Client: The site on my target, SoxS protein, is mostly helical and mixes acidic and basic side chains with exposed hydrophobic ones. How does an antibody Fv cover the greasy parts while satisfying the charges beside them?

The target sequence is MFHSRSCPWCAAWDRDIGPVYGKTPEGRLLTLRRVDADRSTDGGVRLSRPVDVTPTFVIVACGREVGRITGYPGEDHFWGLLGIEIERLRTTLATKC

The starting Fv is VH: EVQLQESGPSLVKPSQTLSLTCSVTGDSIKPFSFSWIRKFPGNKLEYMGYINYSDSTYYHPSLKSRISITRDTSKNQYYLQLNSVTTEDTATYYCARGRLTYWGQGTSVTVSS VL: DIVLTQSPATLSVTPGDSVSLSCRASQSVREVLHWYQQKSHESPRLLIKYADHRESGIPSRFSGSGSGTDFTLSINSVETEDFGMYFCQQDEELPYTFGGGTKLEIK

This is the structural model for those sequences.
Amino acid sequence: MFHSRSCPWCAAWDRDIGPVYGKTPEGRLLTLRRVDADRSTDGGVRLSRPVDVTPTFVIVACGREVGRITGYPGEDHFWGLLGIEIERLRTTLATKC
Amino acid sequence: EVQLQESGPSLVKPSQTLSLTCSVTGDSIKPFSFSWIRKFPGNKLEYMGYINYSDSTYYHPSLKSRISITRDTSKNQYYLQLNSVTTEDTATYYCARGRLTYWGQGTSVTVSS
Amino acid sequence: DIVLTQSPATLSVTPGDSVSLSCRASQSVREVLHWYQQKSHESPRLLIKYADHRESGIPSRFSGSGSGTDFTLSINSVETEDFGMYFCQQDEELPYTFGGGTKLEIK
């Protein structure tokens, strides 16, 4: 998760999803790492394109971006978008580096 | 504000097919999963199944031979079909979005001669 | 199937009382256990998700605890609008299942 200090949608995600994310099957599959976008442009990840919006959720496999959710559209919509990405990436996420 | 509304017949005869519609307003159904849940007389809830954003379905094993869940994204609707009903299928039927955060008002269905 | 057993079946209280409702799973559901309220002629309302996280708009007198197989919903100082049915639900494992419910009623 790329975030910044003055980001209302980042605060909304932290309120809605943050407290429960690690408890979910999705959160157990895709461990959350936070990147301060004010201090790092890539968070040590080979990005497919620059992160220009916060929040941005980059899905990483083997040190590289394999998927992305730009912005936070609300709780249920976020889970829907993440589910789509997990299904699309099922084989990729199962592959060993 | 997202709203879910179940519709369909309130009375169905044994051996017939129960068909229900969940109409969704306030949001597109495309990125979401939707579930059907029923509440029997005596307050027992049963999770019947879901359809997800890619049209993959899950059905409760006890219903698998006679249940069908479908959707039409152009009409923003989800559908339940339950074949060969008996009086034991008498219940209030609910549709729900996602992680069961938004529920419809429910529709009461009686299976009787 | 994971069986969720709720106790007591009925709980009669006076407004202002504090109560605890139990939900026990037949096998571990980790923290993937949710609590719903259903009042007469209404649809279920999500109260607590993932054992202990209160849903937005739910009064602070509702709280949840537990993990694995034993879970508790607590209501501090019951109000008249709190009477109705309470259900636990798990979605750690398919088929997703509900508890049998606890009826909270006025004494």

Consultant: We can compare each candidate with its parent, the best design so far, numbering residues sequentially along each chain. Every structure and effect here is computed, not measured.

Client: If heavy P31A/R99W is the only difference from the parent, does binding stay the same?

Consultant: No, predicted binding falls sharply. In the parent, heavy P31 rests on target H77, while heavy R99 pairs with target E26 and lies against W79. Tryptophan cannot supply that salt bridge, a plausible cost, but the candidate has no reliable pose to inspect.

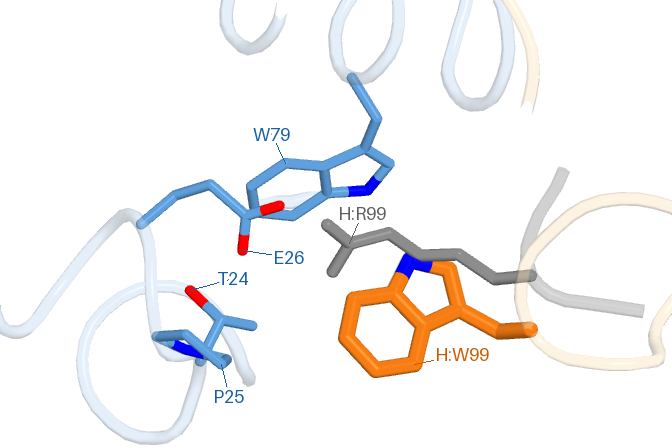
Heavy R99W beside target T24, P25, E26 and W79, with the old side chain gray, the new one orange and target residues blue. These views use one predicted model apiece and draw its polar contacts as dashes; a bond that most other predictions lack is treated as absent in the text.

Client: Should I worry about light K49Q/Y50D, or welcome it?

Consultant: Worry, as binding is predicted to worsen greatly. In the parent, light K49 pairs with target E75, and light Y50 covers target V20, K23 and T24 while hydrogen-bonding to the K23 backbone. Both the positive charge and the ring go, and the Fv cannot be placed confidently.

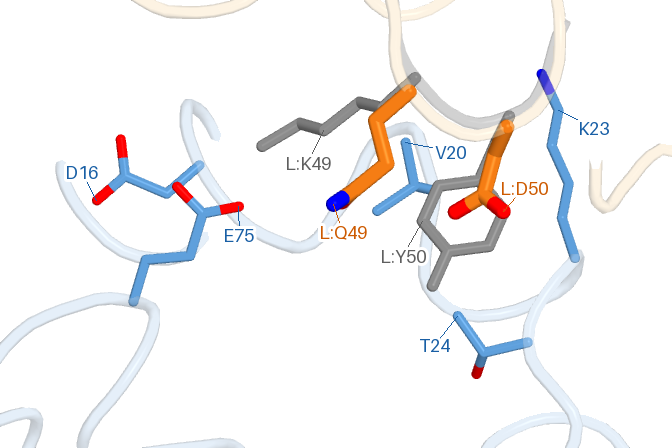
Light K49Q/Y50D laid onto the parent's pose, with target D16, V20, K23, T24 and E75.

Client: Is binding gained or reduced with heavy Y53F/light Y50N?

Consultant: Greatly reduced, in the prediction. Phenylalanine lacks the hydroxyl that lets heavy Y53 bond to the target G83 backbone, and asparagine offers less surface than light Y50. The new contacts are too uncertain to read.

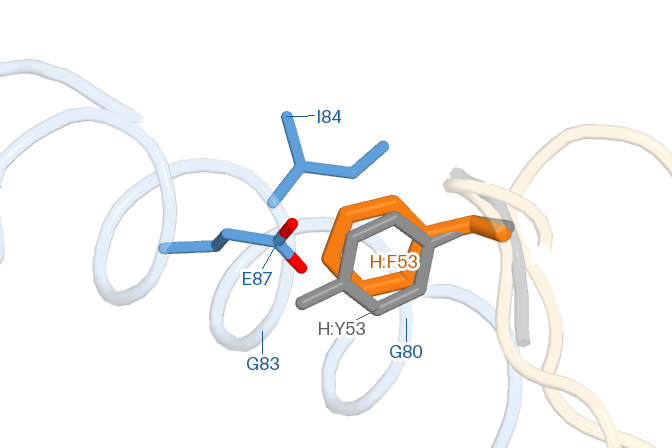
Heavy Y53F with target G80, G83, I84 and E87.

Client: Is the Fv a worse binder after heavy Y53F/light V32T?

Consultant: No, it is predicted to bind about the same. Heavy F53 loses the hydrogen bond but stays against target G83 and I84, and light 32 only grazes the target either way. That suggests light Y50N is the costly mutation in the previous candidate.

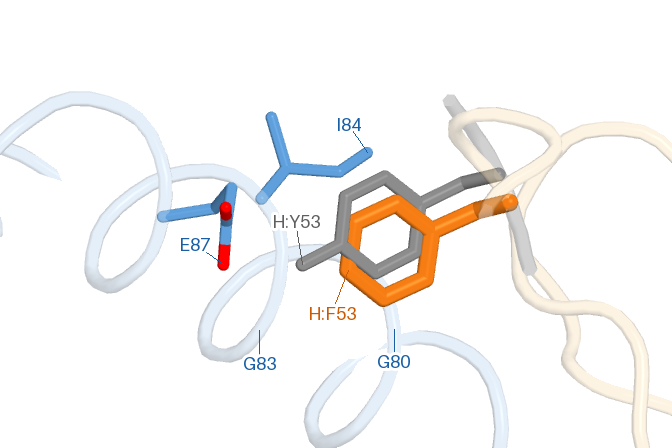
Heavy Y53F near target G80, G83, I84 and E87.

Client: Is heavy Y53H/T101R an upgrade?

Consultant: Yes, a predicted upgrade, and it becomes the parent. Heavy 101 trades a hydrogen bond to target D76 for salt bridges with both E75 and D76, a natural match for arginine. Heavy H53 keeps only target I84, and heavy P31 leaves target H77. Neither mutation can take sole credit.

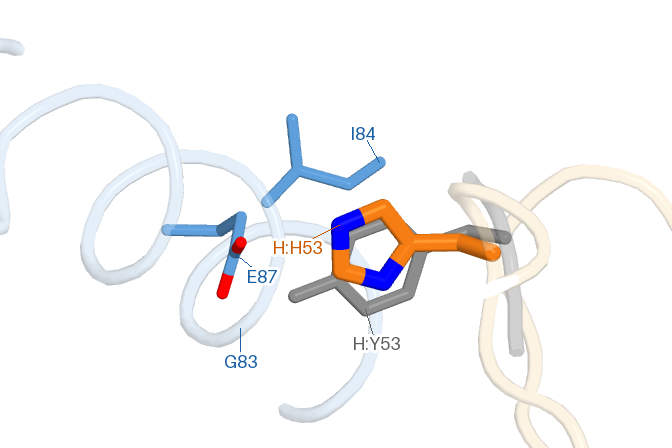
Heavy Y53H with target G83, I84 and E87.

Client: Does heavy S33P/light D91S weaken or strengthen the association?

Consultant: Neither, as modelled, so the parent stays. Neither position has a steady target contact before or after, although heavy S54 gains a hydrogen bond to target E87.

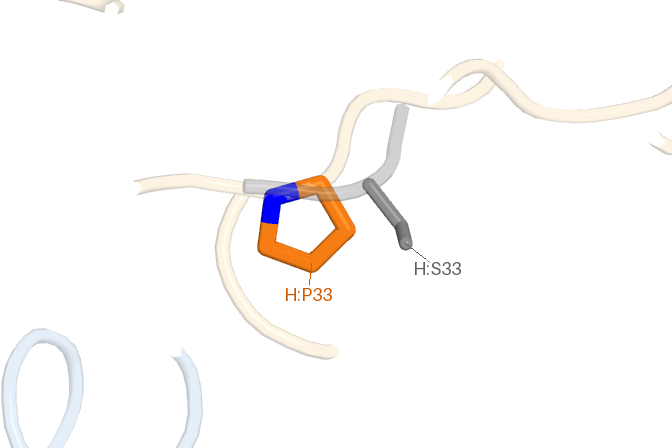
Heavy S33P, with no target residue close enough to draw.

Client: With only light K49V/D52W changed, does binding stay the same?

Consultant: No, predicted binding drops steeply. Light 49 and 52 lose their salt bridges to target E75 and K23, respectively, and the hydrophobic replacements hardly reach the target. Light Y50 also loses its backbone bond. New polar contacts from light E31 and H53 to target K23 apparently cannot compensate.

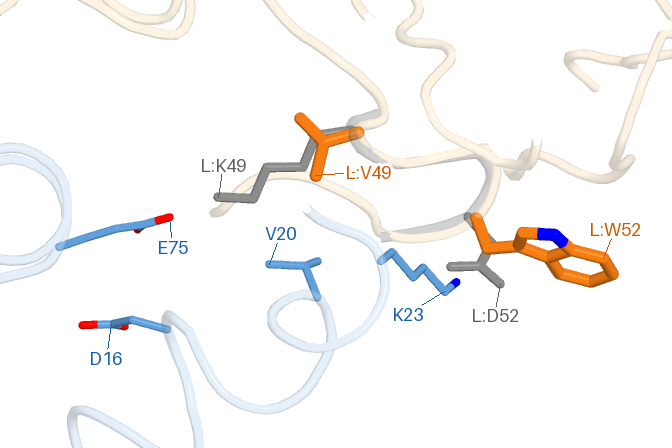
Light K49V/D52W with target D16, V20, K23 and E75.

Client: Is heavy F32K/light H53I cause for concern or for hope?

Consultant: Concern, since binding is predicted to worsen. Heavy F32 lies against target D76 and H77, whereas lysine finds no stable partner despite the nearby acid. Light I53 keeps target P19 and V20 and adds K23, so the lost heavy-chain ring seems the likelier cause.

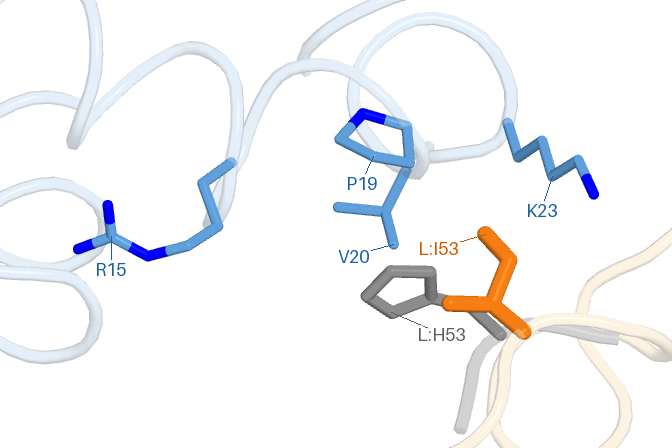
Light H53I with target R15, P19, V20 and K23.

Client: Do we gain or lose binding with heavy R101G/Y102H?

Consultant: Neither; predicted binding is about unchanged, and the parent stays. Heavy G101 gives up both salt bridges, while heavy H102 keeps a hydrogen bond to target D76 and heavy R97 takes over the packing there. Those bridges may matter less than they appear to.

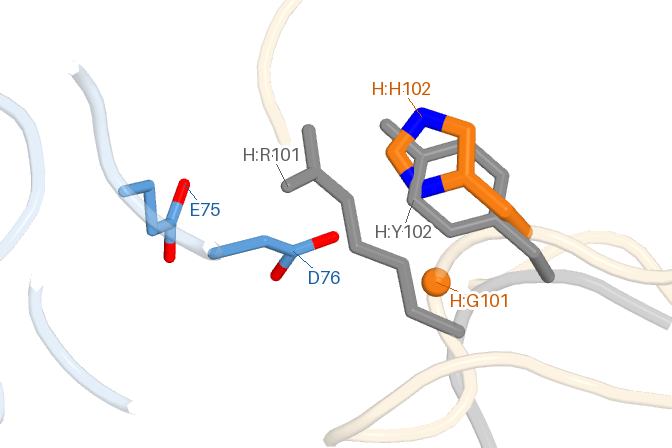
Heavy R101G/Y102H with target E75 and D76.

Client: Does heavy P31I/light R30G bind worse than the parent?

Consultant: No, it is predicted to bind better and becomes the parent. Where proline only brushes target G80 and I84, heavy I31 nestles against target H77, L81 and I84, a largely hydrophobic patch. Light G30 removes a positive charge beside target R28, and heavy N52 and H53 gain hydrogen bonds to target E87. Better packing and less repulsion may both contribute.

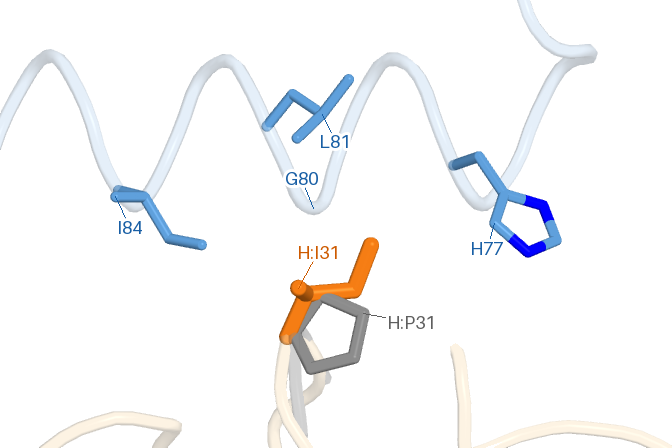
Heavy P31I with target H77, G80, L81 and I84.

Client: On this parent, is heavy S33P/light D91S an upgrade?

Consultant: Yes, here it is a predicted upgrade, and both mutations carry forward. Neither position holds a target contact before or after, so contacts do not explain the gain. An effect on loop shape that depends on the parent is one possibility.

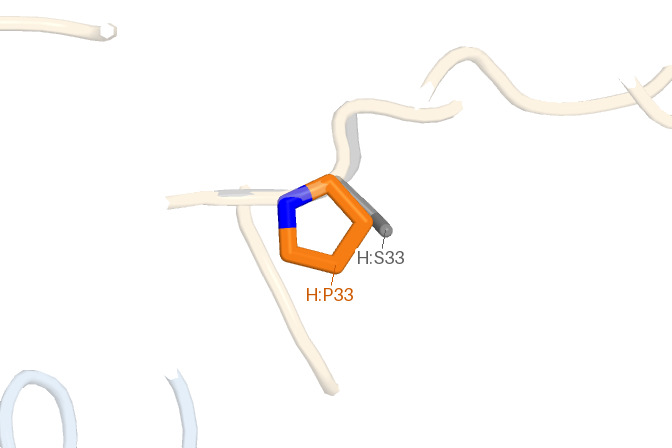
Heavy S33P, with no target residue near enough to show.

Client: Does heavy H53F/light V32W weaken or strengthen the association?

Consultant: It greatly weakens the modelled association. Heavy F53 still packs, but heavy 53 and N52 both lose their hydrogen bonds to target E87. Light W32 reaches target K23, P25 and R28 far more than valine does, yet light E92 loses its salt bridge to target R28. Added bulk seems a poor trade for those polar pairings.

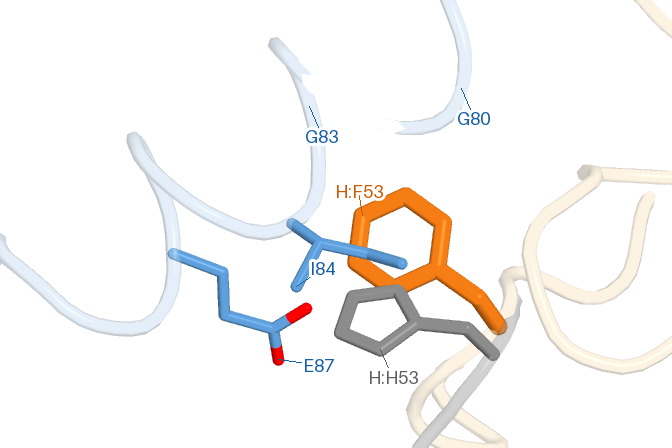
Heavy H53F with target G80, G83, I84 and E87.

Client: If heavy D27E/light Y50S is the only change, is binding the same?

Consultant: No, it is predicted to fall a long way. Heavy 27 loses its hydrogen bond to target H77. Light S50 keeps target V20 and the K23 backbone bond, but no longer covers K23 and T24. Either loss could matter.

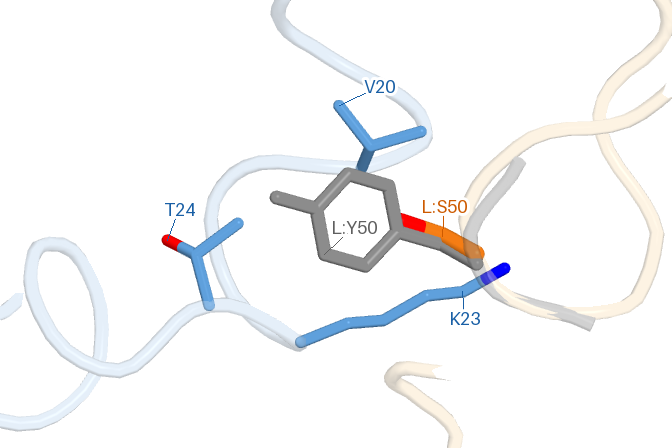
Light Y50S with target V20, K23 and T24.

Client: Should heavy F32I/light Y50R worry me or reassure me?

Consultant: It should worry you: expected binding is far worse. The parent's rings against target D76 and H77 and against V20, K23 and T24 disappear together, and no dependable pose shows what replaces them.

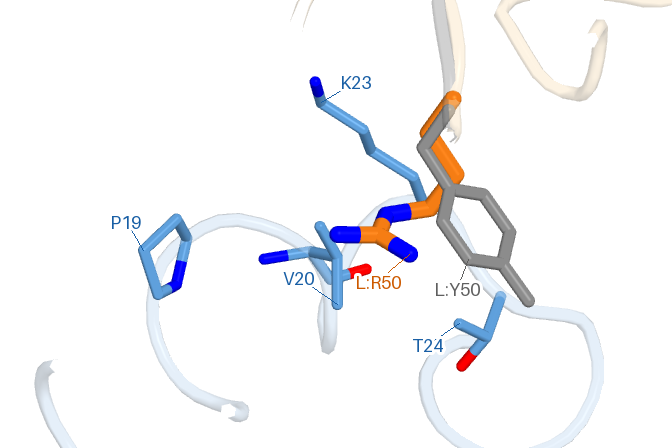
Light Y50R laid onto the parent's pose, with target P19, V20, K23 and T24.

Client: Is binding gained or reduced with heavy I31T/Y102P?

Consultant: Reduced, by prediction. The smaller, more polar heavy T31 touches target G80 and I84 but gives up H77 and L81. Heavy P102 loses only a glancing contact with target D76, though proline might also distort the loop.

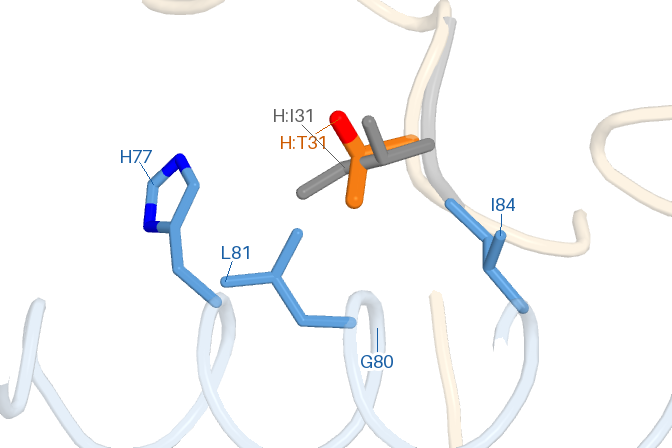
Heavy I31T with target H77, G80, L81 and I84.

Client: Is the Fv a worse binder after heavy F34Y/R101K?

Consultant: No, computed binding is about the same, and the parent stays. Heavy 34 has no steady contact either way, and heavy K101 merely skims target D76. Again the arginine's salt bridges look dispensable.

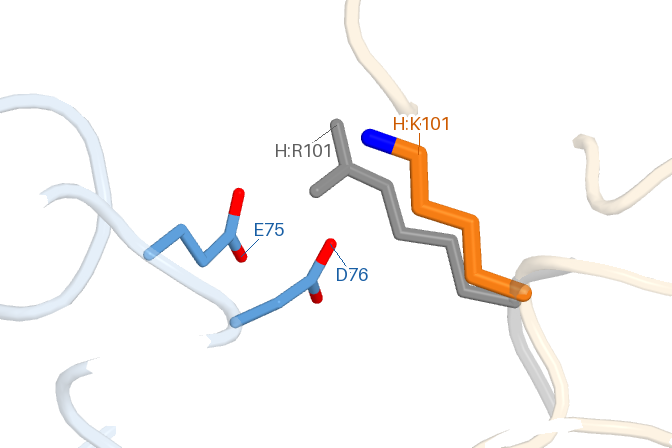
Heavy R101K with target E75 and D76.

Client: Is heavy H53Y/light Y50D an upgrade?

Consultant: No, it is a large predicted downgrade. Heavy Y53 swaps the hydrogen bond to target E87 for one to the I84 backbone. Light D50 keeps its backbone bond but loses target T24, and heavy R99 parts from target E26. Placing a charge against hydrophobic target V20 may add to the cost.

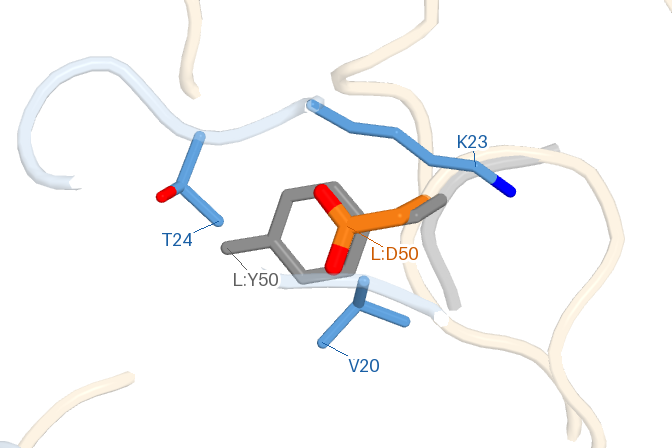
Light Y50D with target V20, K23 and T24.

Client: Which design comes out best?

Consultant: The one carrying heavy P31I/S33P/Y53H/T101R and light R30G/D91S. It is predicted to bind far better than the start, with moderate confidence in its modelled interface.

Its sequence is VH: EVQLQESGPSLVKPSQTLSLTCSVTGDSIKIFPFSWIRKFPGNKLEYMGYINHSDSTYYHPSLKSRISITRDTSKNQYYLQLNSVTTEDTATYYCARGRLRYWGQGTSVTVSS VL: DIVLTQSPATLSVTPGDSVSLSCRASQSVGEVLHWYQQKSHESPRLLIKYADHRESGIPSRFSGSGSGTDFTLSINSVETEDFGMYFCQQSEELPYTFGGGTKLEIK

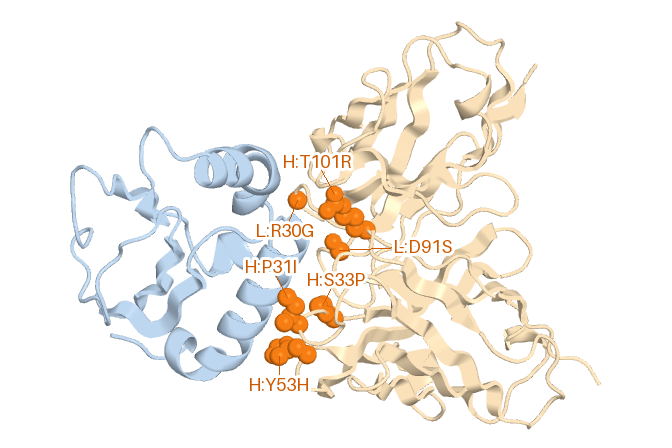
The whole final complex, with the target pale blue, the binder pale orange and side chains that differ from the start as orange spheres.

Client: So what does this target want from a binder?

Consultant: The predictions favor packing bordered by matched charges, although paired mutations leave individual roles inferred. They favor tyrosine at light 50, over target V20, K23 and T24: every candidate replacing it fares far worse. On the heavy chain, they favor an aromatic ring at 32 against target D76 and H77, a branched hydrophobic residue at 31 against target H77, L81 and I84, and hydrogen-bonding side chains at 52 to 54, including H53, around target E87.

For charge, the best model sets light K49 and heavy R97 against target E75 and D76, heavy R99 against target E26, light E31 and D52 against target K23, and light E92 against target R28. Heavy 101 appears tolerant, while heavy P33 with light S91 helps only on the later parent.

The predictions argue against trading salt bridges or the bonds to target E87 for hydrophobic bulk, and probably against a positive charge at light 30 beside target R28. Most consistently, they disfavor giving up the ring of light Y50.